The problem at this site is to fit a helical surface where small and hydrophobic side chains lie among lysines, arginines and glutamates. A binder has to cover the nonpolar patches while accommodating the charges around them. The target is dynein light chain from Cimicoidea, and the binder is an antibody Fv.

Target sequence: MEISLNAEAPPELPPYDTKFYQERTPVVKFTDMTDRMKKEVIALTHKALAKFLEESEVAAYIKAGLDRKYAAGSWQVIIGRNVGLSCCYEIGKFIYFYIGQHGFIIYRTGAI

Starting Fv: VH: QVQLVQSGAEVKKPGSSVKVSCKASGGDFDYFEISWVRQAPGQGLEWMGSIIPILEEINYAQKFQGRVTITADESTSTAYMELSSLRSEDTAVYYCARRESPESDHWGQGTLVTVSS VL: DIQMTQSPSSVSASVGDRVTITCRASQGINNHLNWYQQKPGKAPKLLIYAASRLRSGVPSRFSGSGSGTDFTLTISSLQPEDFATYYCQQLLTGYTFGQGTKVEIK

Co-folded model of the target and the binder:
């Protein structure tokens, strides 16, 4: 499956500041995941955000958790507010969402 | 604003079990990790275990493996910690705690459990 | 489980003294280390996270250092309100605590 998107931050977001981030409600922009998988990805993301300050470490933690739980193919995790993306992904294995100021694009590739 | 409200104090006999509850405010209960920590009178803090409800991820400290059961009820936004085969050294204040970022954690008020004959 | 060994078990000190508390992990924990202050009858209060980051509202006389296995909490000039028990906690896997260090008035 192919997708091209321009992942722009919602307008009028406050300045990016992980120190004072309190918003926990995810805003899903696009997904073809099942409801269960979507919830699990979001929970893993919350755990990563509770554990790490650096976005690269957050991304690595999410990827490691997904690779362990869904051990086919390779998961990709992108964190950012203004991202242009064109990629191929496994059907049913793509999500794009925000938790507050953090934009997440997470999908699986490989094995198929 | 997250608040963790725990059940009231309990007095138990040796050999029995206790189940402490921890109710979270808010609609996102099952996404976050809830830990259980205890402190015997005059003693240090002991981490007992944790649960992330939606991931069905439960972890127990080795010391409590086999005696502790941690569960969650999504419909009531409540986590539970059950400790079995109680002994006098299990007399302690039991806390639940939730972390949302490296800087931000929330602690319940604590529940005193007294184990005496 | 990762064991946390905290020392000393107690410190007798005067207002204005520099106090140093150490914590050693049984294996590498990177910077996944918190420091807490606890006063009698209260839940622990987070002071330092990620080994060296000061929580908002915590006085600058508190500082944390270290990575890997060896960590230090320093109070540069002890104040009357700092007499309490201090705990380290590792957050890499499980969330085990050190035994605590009681800071008492001399």
């Amino acid at each position: 499956m192919e997708i091209s998107l321009n992942a722009e931050a919602p307008p009028e977001l406050p300045p990016y500041d992980t120190k004072f981030y309190q918003e926990r409600t995810p805003v899903v922009k696009f997904t073809d995941m099942t409801d269960r998988m979507k919830k699990e990805v979001i929970a893993l993301t919350h755990k990563a955000l509770a554990k790490f300050l650096e976005e690269s470490e957050v991304a690595a933690y999410i990827k490691a958790g997904l690779d362990r739980k869904y051990a086919a193919g390779s998961w990709q995790v992108i964190i950012g507010r203004n991202v242009g993306l064109s990629c191929c992904y496994e059907i049913g294995k793509f999500i794009y969402f925000y938790i507050g100021q953090h934009g997440f694009i997470i999908y699986r590739t490989g094995a198929i | 604003q997250v608040q963790l409200v725990q059940s009231g104090a309990e007095v138990k006999k040796p050999g029995s079990s206790v189940k402490v509850s921890c109710k979270a405010s808010g609609g996102d209960f099952d996404y976050f990790e809830i830990s259980w920590v205890r402190q015997a009178p005059g003693q240090g803090l002991e981490w007992m275990g944790s649960i992330i409800p939606i991931l069905e991820e439960i972890n127990y400290a080795q010391k409590f493996q086999g005696r502790v059961t941690i569960t969650a009820d999504e419909s009531t936004s409540t986590a539970y910690m059950e400790l079995s085969s109680l002994r006098s050294e299990d007399t302690a204040v039991y806390y639940c705690a939730r972390r949302e970022s490296p800087e931000s954690d929330h602690w319940g008020q604590g529940t005193l459990v007294t184990v005496s004959s | 489980d990762i064991q946390m060994t905290q020392s000393p078990s107690s410190v007798s000190a005067s207002v204005g003294d520099r106090v140093t508390i150490t914590c050693r992990a049984s294996q590498g924990i990177n910077n996944h280390l918190n420091w807490y202050q606890q006063k009698p009858g209260k839940a622990p209060k987070l002071l330092i996270y990620a080994a060296s980051r000061l929580r908002s509202g915590v006085p600058s006389r508190f500082s944390g250092s270290g990575s890997g296995t060896d960590f230090t909490l320093t109070i540069s000039s002890l104040q009357p309100e700092d007499f309490a028990t201090y705990y380290c906690q590792q957050l890499l896997t499980g969330y085990t605590f050190g035994q605590g260090t009681k800071v008492e008035i001399k």

Nothing here is measured: the structures and outcomes are all computed predictions. Numbering runs sequentially along each chain and follows no antibody scheme.

In the starting model, heavy-chain Y31, F32, I52, I54 and L55 lie along the target helix from R36 to K47. Heavy-chain E56 and E57 form salt bridges with target R36 and K47, respectively. Heavy-chain P102 and the light chain cover the helix end and the following loop, target A50 to L53. Each design is built on the best so far, the incumbent, and compared with it.

The first design changes E to R at heavy-chain position 56 and E to Y at heavy-chain position 100, and predicted binding improves. In CDR-H3, E100 only grazes the target, whereas Y100 rests against target F20. In CDR-H2, R56 gives up the salt bridge and places a positive charge near target R36. The aromatic contact may outweigh that apparent cost, but neither change is tested alone. Both carry forward.

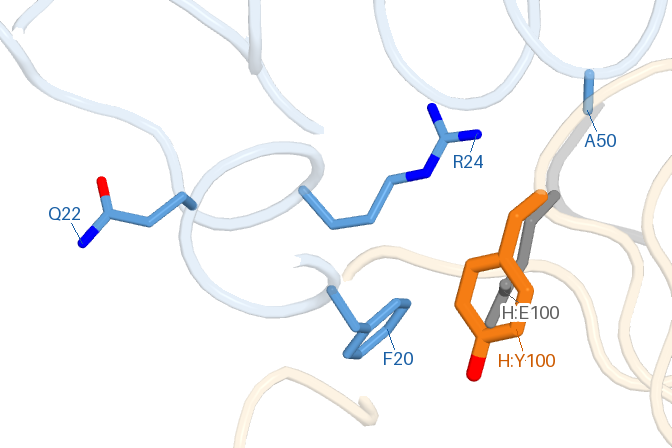
E to Y at heavy-chain position 100, with the old side chain gray, the new one orange, and target F20, Q22, R24 and A50 blue. These views use one predicted model apiece and draw its polar contacts as dashes; the text goes by what most predictions agree on, which may be fewer bonds.

For P to R at heavy-chain position 102, the computed verdict is unfavorable. Arginine keeps proline's contacts with target A50, F52 and L53 and adds a hydrogen bond to the target K51 backbone, while light-chain R53 loses target L53. Proline's rigid ring may shape CDR-H3 in a way that an extra hydrogen bond cannot replace.

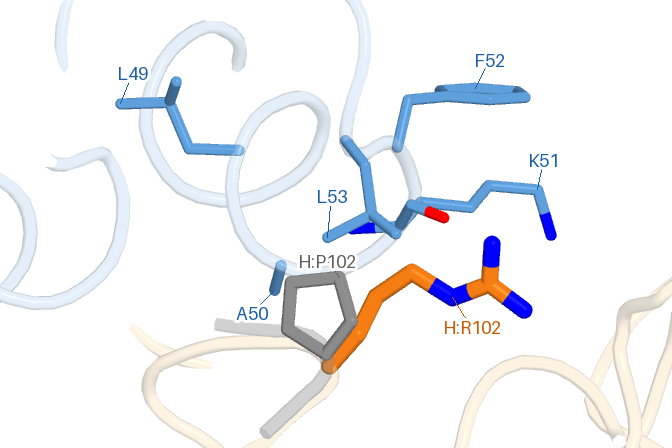
P to R at heavy-chain position 102, beside target L49 to L53.

Changing I to N at heavy-chain position 54 and E to Y at heavy-chain position 57 has a neutral influence on modelled binding. N54 retains only target K39, losing E40, A43 and a backbone hydrogen bond to R36, and Y57 forfeits the salt bridge to target K47. New contacts elsewhere, including a hydrogen bond from heavy-chain D28 to target T25, may compensate. The incumbent stays.

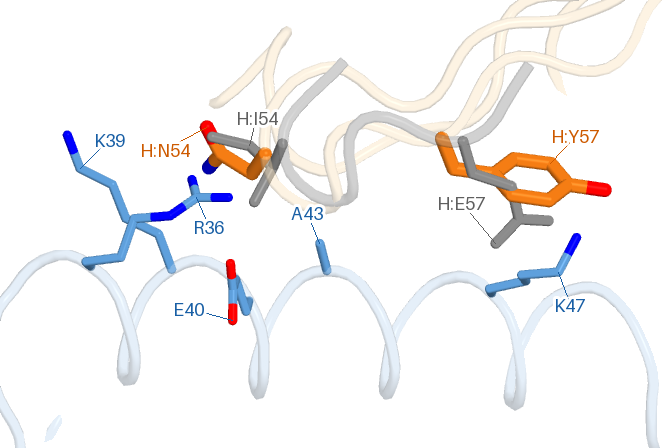
I to N at heavy-chain position 54 and E to Y at 57, with target R36, K39, E40, A43 and K47.

Under R to N at heavy-chain position 99 and L to Y at light-chain position 92, predicted affinity moves downward. N99 loses a glancing contact with target A50, while Y92 keeps the backbone hydrogen bond to target K51. The pose shifts, creating salt bridges to target R36, K39 and K47, but heavy-chain I54, E57 and P102 lose target A43, K47 and F52, respectively. The new charge pairs seem a poor substitute for the original fit.

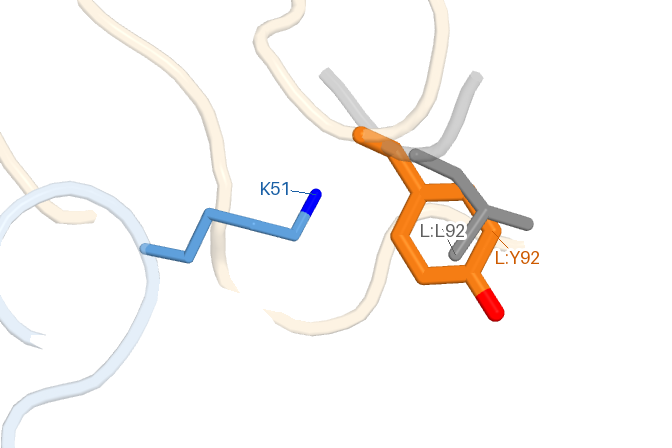
L to Y at light-chain position 92, beside target K51.

With R to K at heavy-chain position 56 and S to D at heavy-chain position 101, expected affinity comes out behind the incumbent's. K56 leaves target R36 without finding another partner, and D101, like serine, only brushes the surface. Nearby heavy-chain I54 loses its hydrogen bond to target R36 and its contact with target E40, so a loosened CDR-H2 may contribute.

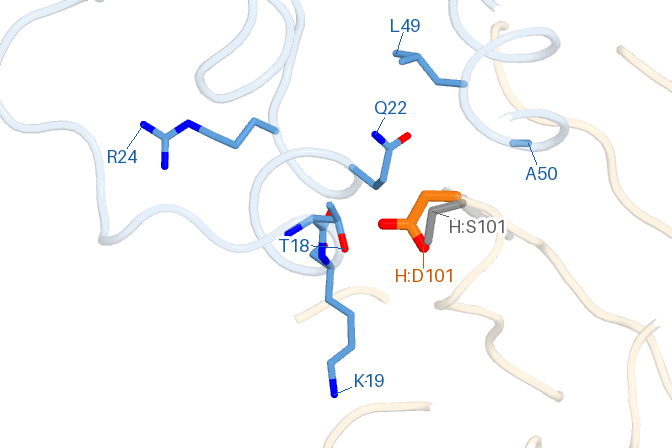
S to D at heavy-chain position 101, with target T18, K19, Q22, R24, L49 and A50.

Checked in silico, R to G at heavy-chain position 56 with Y to P at heavy-chain position 100 looks like a downgrade. G56 makes no lasting contact, and P100 gives up tyrosine's packing against target F20. Heavy-chain P102 also loses target F52. Either change could disturb its loop, since glycine frees the backbone and proline restricts it.

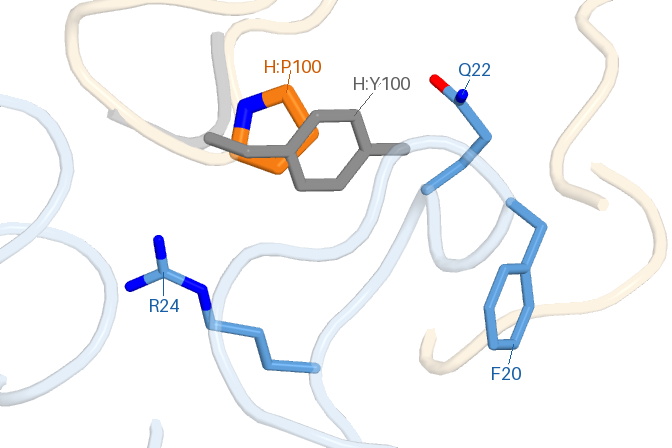
Y to P at heavy-chain position 100, with target F20, Q22 and R24.

The next design changes S to R at heavy-chain position 104 and Y to P at light-chain position 95, and predicted binding improves on the incumbent. Where serine has no stable contact, R104 forms a salt bridge with target E23, lies against target F20 and hydrogen-bonds to the target K19 backbone. Its length and charge plausibly explain the gain. Light-chain position 95 stays off the target, though an indirect effect is possible. Both changes are kept.

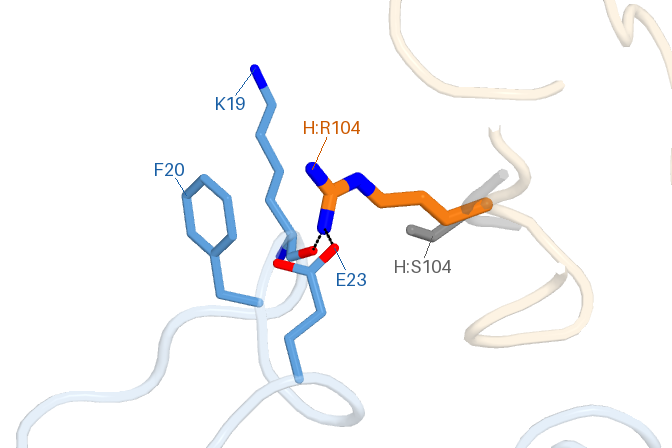
S to R at heavy-chain position 104, with target K19, F20 and E23.

Looking at F to L at heavy-chain position 32 and L to I at light-chain position 91, the modelled verdict is unfavorable. L32 still meets target H46, and I91 turns a faint contact with target K51 into a backbone hydrogen bond, but heavy-chain I54 loses target E40. Leucine may match the histidine less well than a flat ring does.

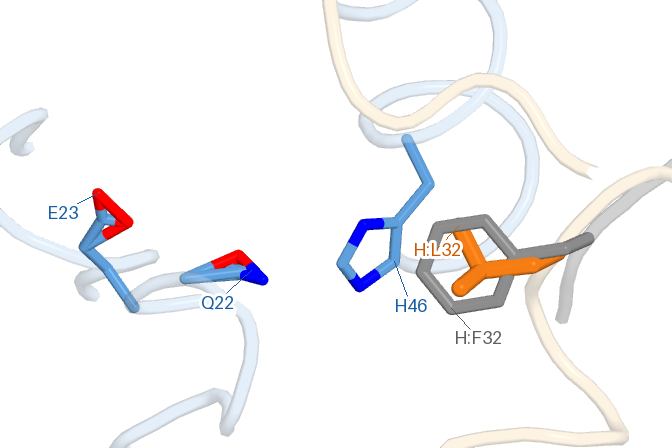
F to L at heavy-chain position 32, with target Q22, E23 and H46.

Pairing F to L at heavy-chain position 32 with R to K at heavy-chain position 56 is predicted to disfavor binding. L32 again keeps target H46, while K56 disengages and heavy-chain I54 loses target R36, E40 and A43. Both designs containing K56 weaken the contacts of I54, which suggests that lysine is no simple stand-in for arginine here.

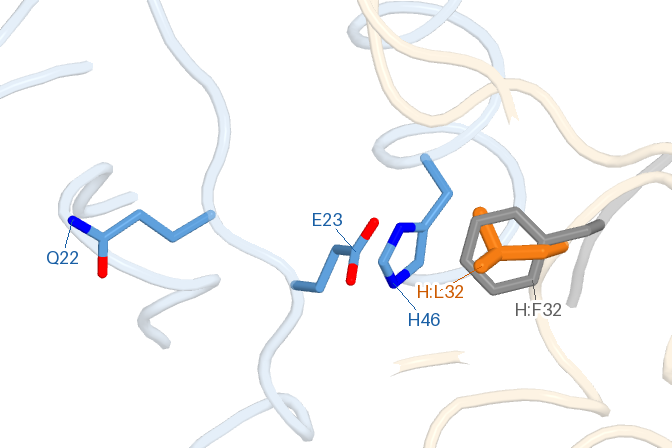
F to L at heavy-chain position 32, shown near target Q22, E23 and H46.

Under T to D at light-chain position 93, computed affinity moves upward. Threonine has no stable contact, and aspartate only just reaches target K51. Meanwhile, light-chain H32 gains a hydrogen bond to target E57, and light-chain L92 settles against target F52. A negative charge near the lysine may help seat the light chain. This design becomes the incumbent.

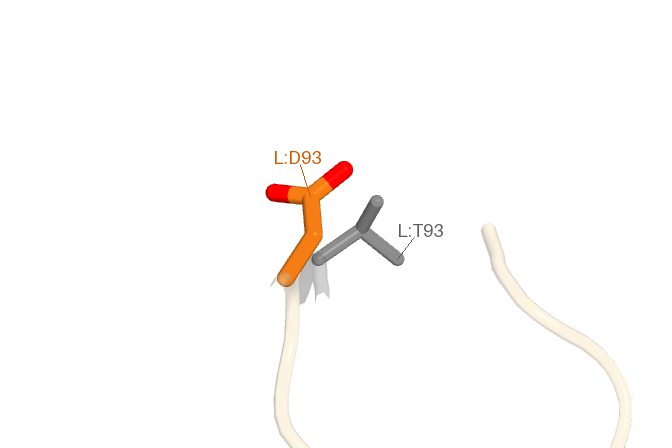
T to D at light-chain position 93, with no target residue close enough to be drawn.

With Y to E at heavy-chain position 100 and P to R at heavy-chain position 102, predicted affinity comes out far behind. Y100 by now rests on target R24, and E100 does too. R102 adds hydrogen bonds to the backbone of target L49 and K51. However, the recent light-chain gains disappear, as does a contact between heavy-chain V2 and target F20, so the cost may lie in the wider fit.

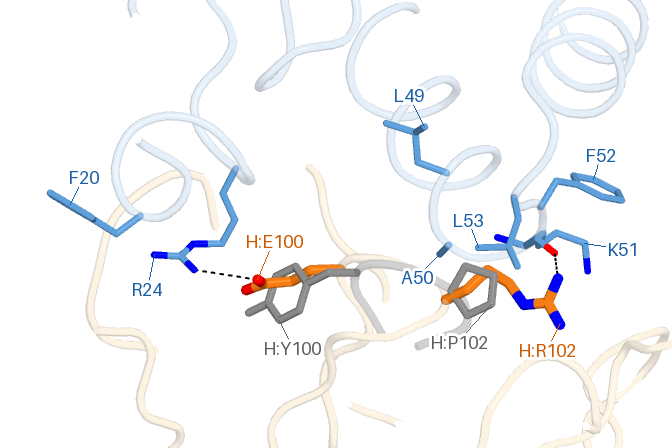
P to R at heavy-chain position 102 and Y to E at 100, with target F20, R24 and L49 to L53.

In silico, R to I at heavy-chain position 104 with L to F at light-chain position 92 looks like a large downgrade. I104 cannot form the salt bridge with target E23 and merely skims target R24. F92 preserves the backbone hydrogen bond to target K51 but loses target F52. Either loss could matter.

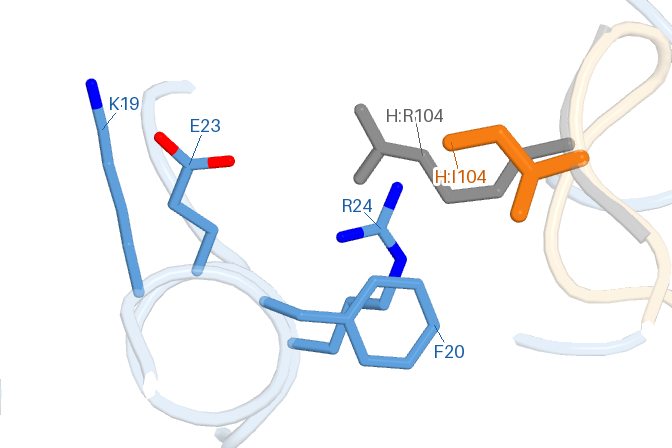
R to I at heavy-chain position 104, with target K19, F20, E23 and R24.

Another design changes S to L at heavy-chain position 101 and P to R at heavy-chain position 102, and predicted binding weakens greatly. L101 packs against target Q22 and L49, where serine hardly engages, and R102 again bonds to the target backbone. Yet the pose shifts, and the same contacts of heavy-chain V2 and light-chain H32 and L92 vanish. Local gains again seem to cost overall fit.

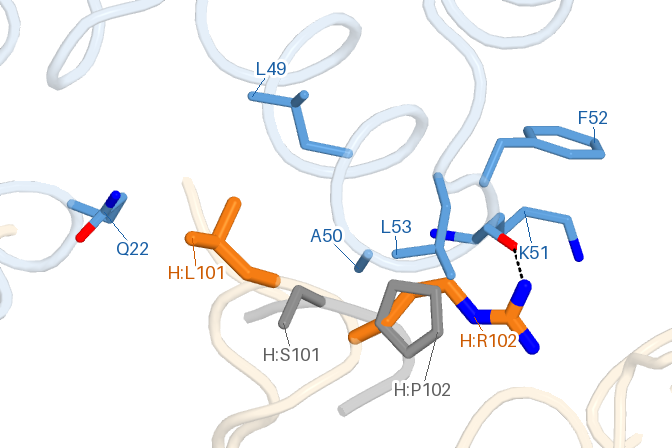
P to R at heavy-chain position 102 and S to L at 101, with target Q22 and L49 to L53.

For Y to K at heavy-chain position 31 and R to G at heavy-chain position 98, the computed verdict is strongly unfavorable. The Fv cannot be placed reliably, so there are no new contacts to interpret. Y31 spans target K39, I42, A43 and H46, and lysine would plausibly cover them poorly while repelling K39. R98 has no lasting target contact but may support CDR-H3.

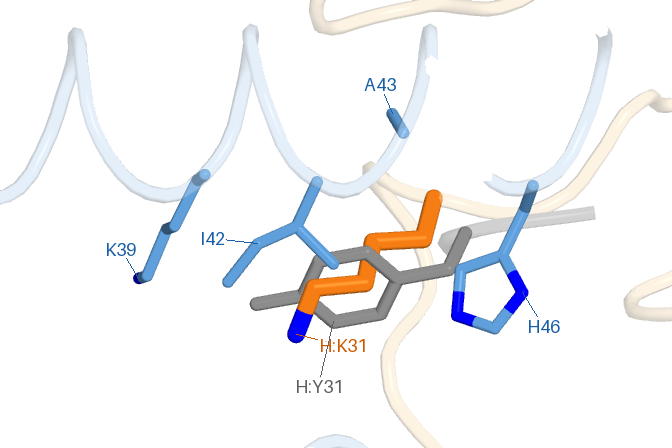
Y to K at heavy-chain position 31, with target K39, I42, A43 and H46.

Changing F to Y at heavy-chain position 32 disfavors modelled binding. Tyrosine keeps the packing against target R24 and H46 and adds a hydrogen bond to the R24 backbone. These contacts do not explain the decline, although burying a hydroxyl can be costly.

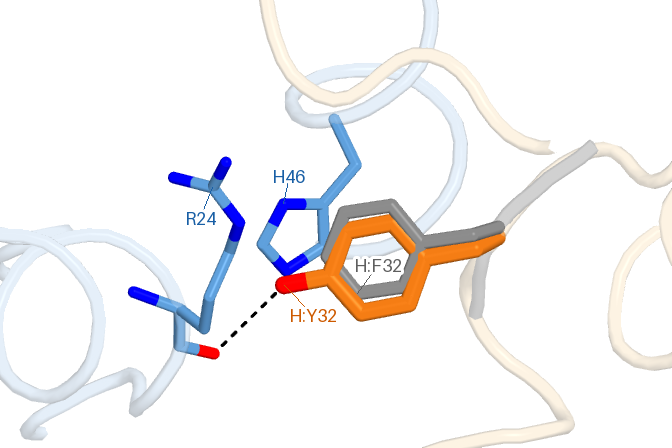
F to Y at heavy-chain position 32, with target R24 and H46.

The best design overall is the tenth, carrying heavy-chain R56, Y100 and R104 with light-chain D93 and P95. It is predicted to bind far better than the start, with moderate confidence in its interface.

Final Fv: VH: QVQLVQSGAEVKKPGSSVKVSCKASGGDFDYFEISWVRQAPGQGLEWMGSIIPILREINYAQKFQGRVTITADESTSTAYMELSSLRSEDTAVYYCARRYSPERDHWGQGTLVTVSS VL: DIQMTQSPSSVSASVGDRVTITCRASQGINNHLNWYQQKPGKAPKLLIYAASRLRSGVPSRFSGSGSGTDFTLTISSLQPEDFATYYCQQLLDGPTFGQGTKVEIK

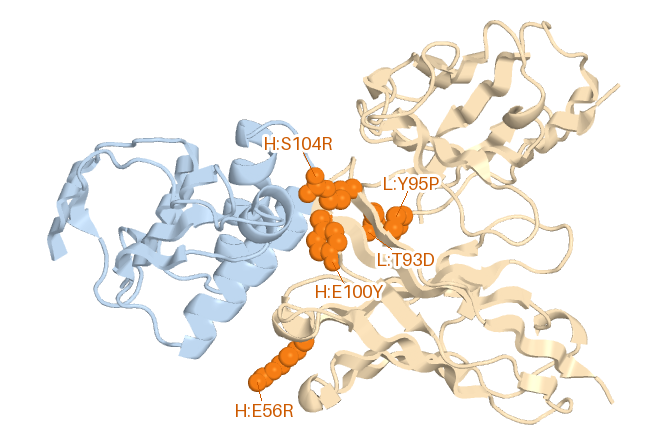
The whole final complex, with the target pale blue, the binder pale orange and side chains that differ from the start as orange spheres.

The predictions favor aromatic and aliphatic cover along the target helix: heavy-chain Y31 and F32 around target H46, and heavy-chain I54 and L55 around target A43, although I54 is replaced without net loss in one paired design. At the helix end they favor compact heavy-chain P102, light-chain L92 against target F52, and an acidic light-chain residue 93 near target K51. Toward target F20 to R24, they favor aromatic heavy-chain Y100 and a long, positive heavy-chain R104 paired with target E23.

Of the retained changes, only light-chain D93 is isolated, and heavy-chain R56 and light-chain P95 may be passengers. The clearest things to avoid are arginine at heavy-chain position 102 and tyrosine at heavy-chain position 32, each of which adds a hydrogen bond yet lowers predicted binding. Paired changes also argue against lysine at heavy-chain positions 31 and 56, leucine at 32 and isoleucine at 104.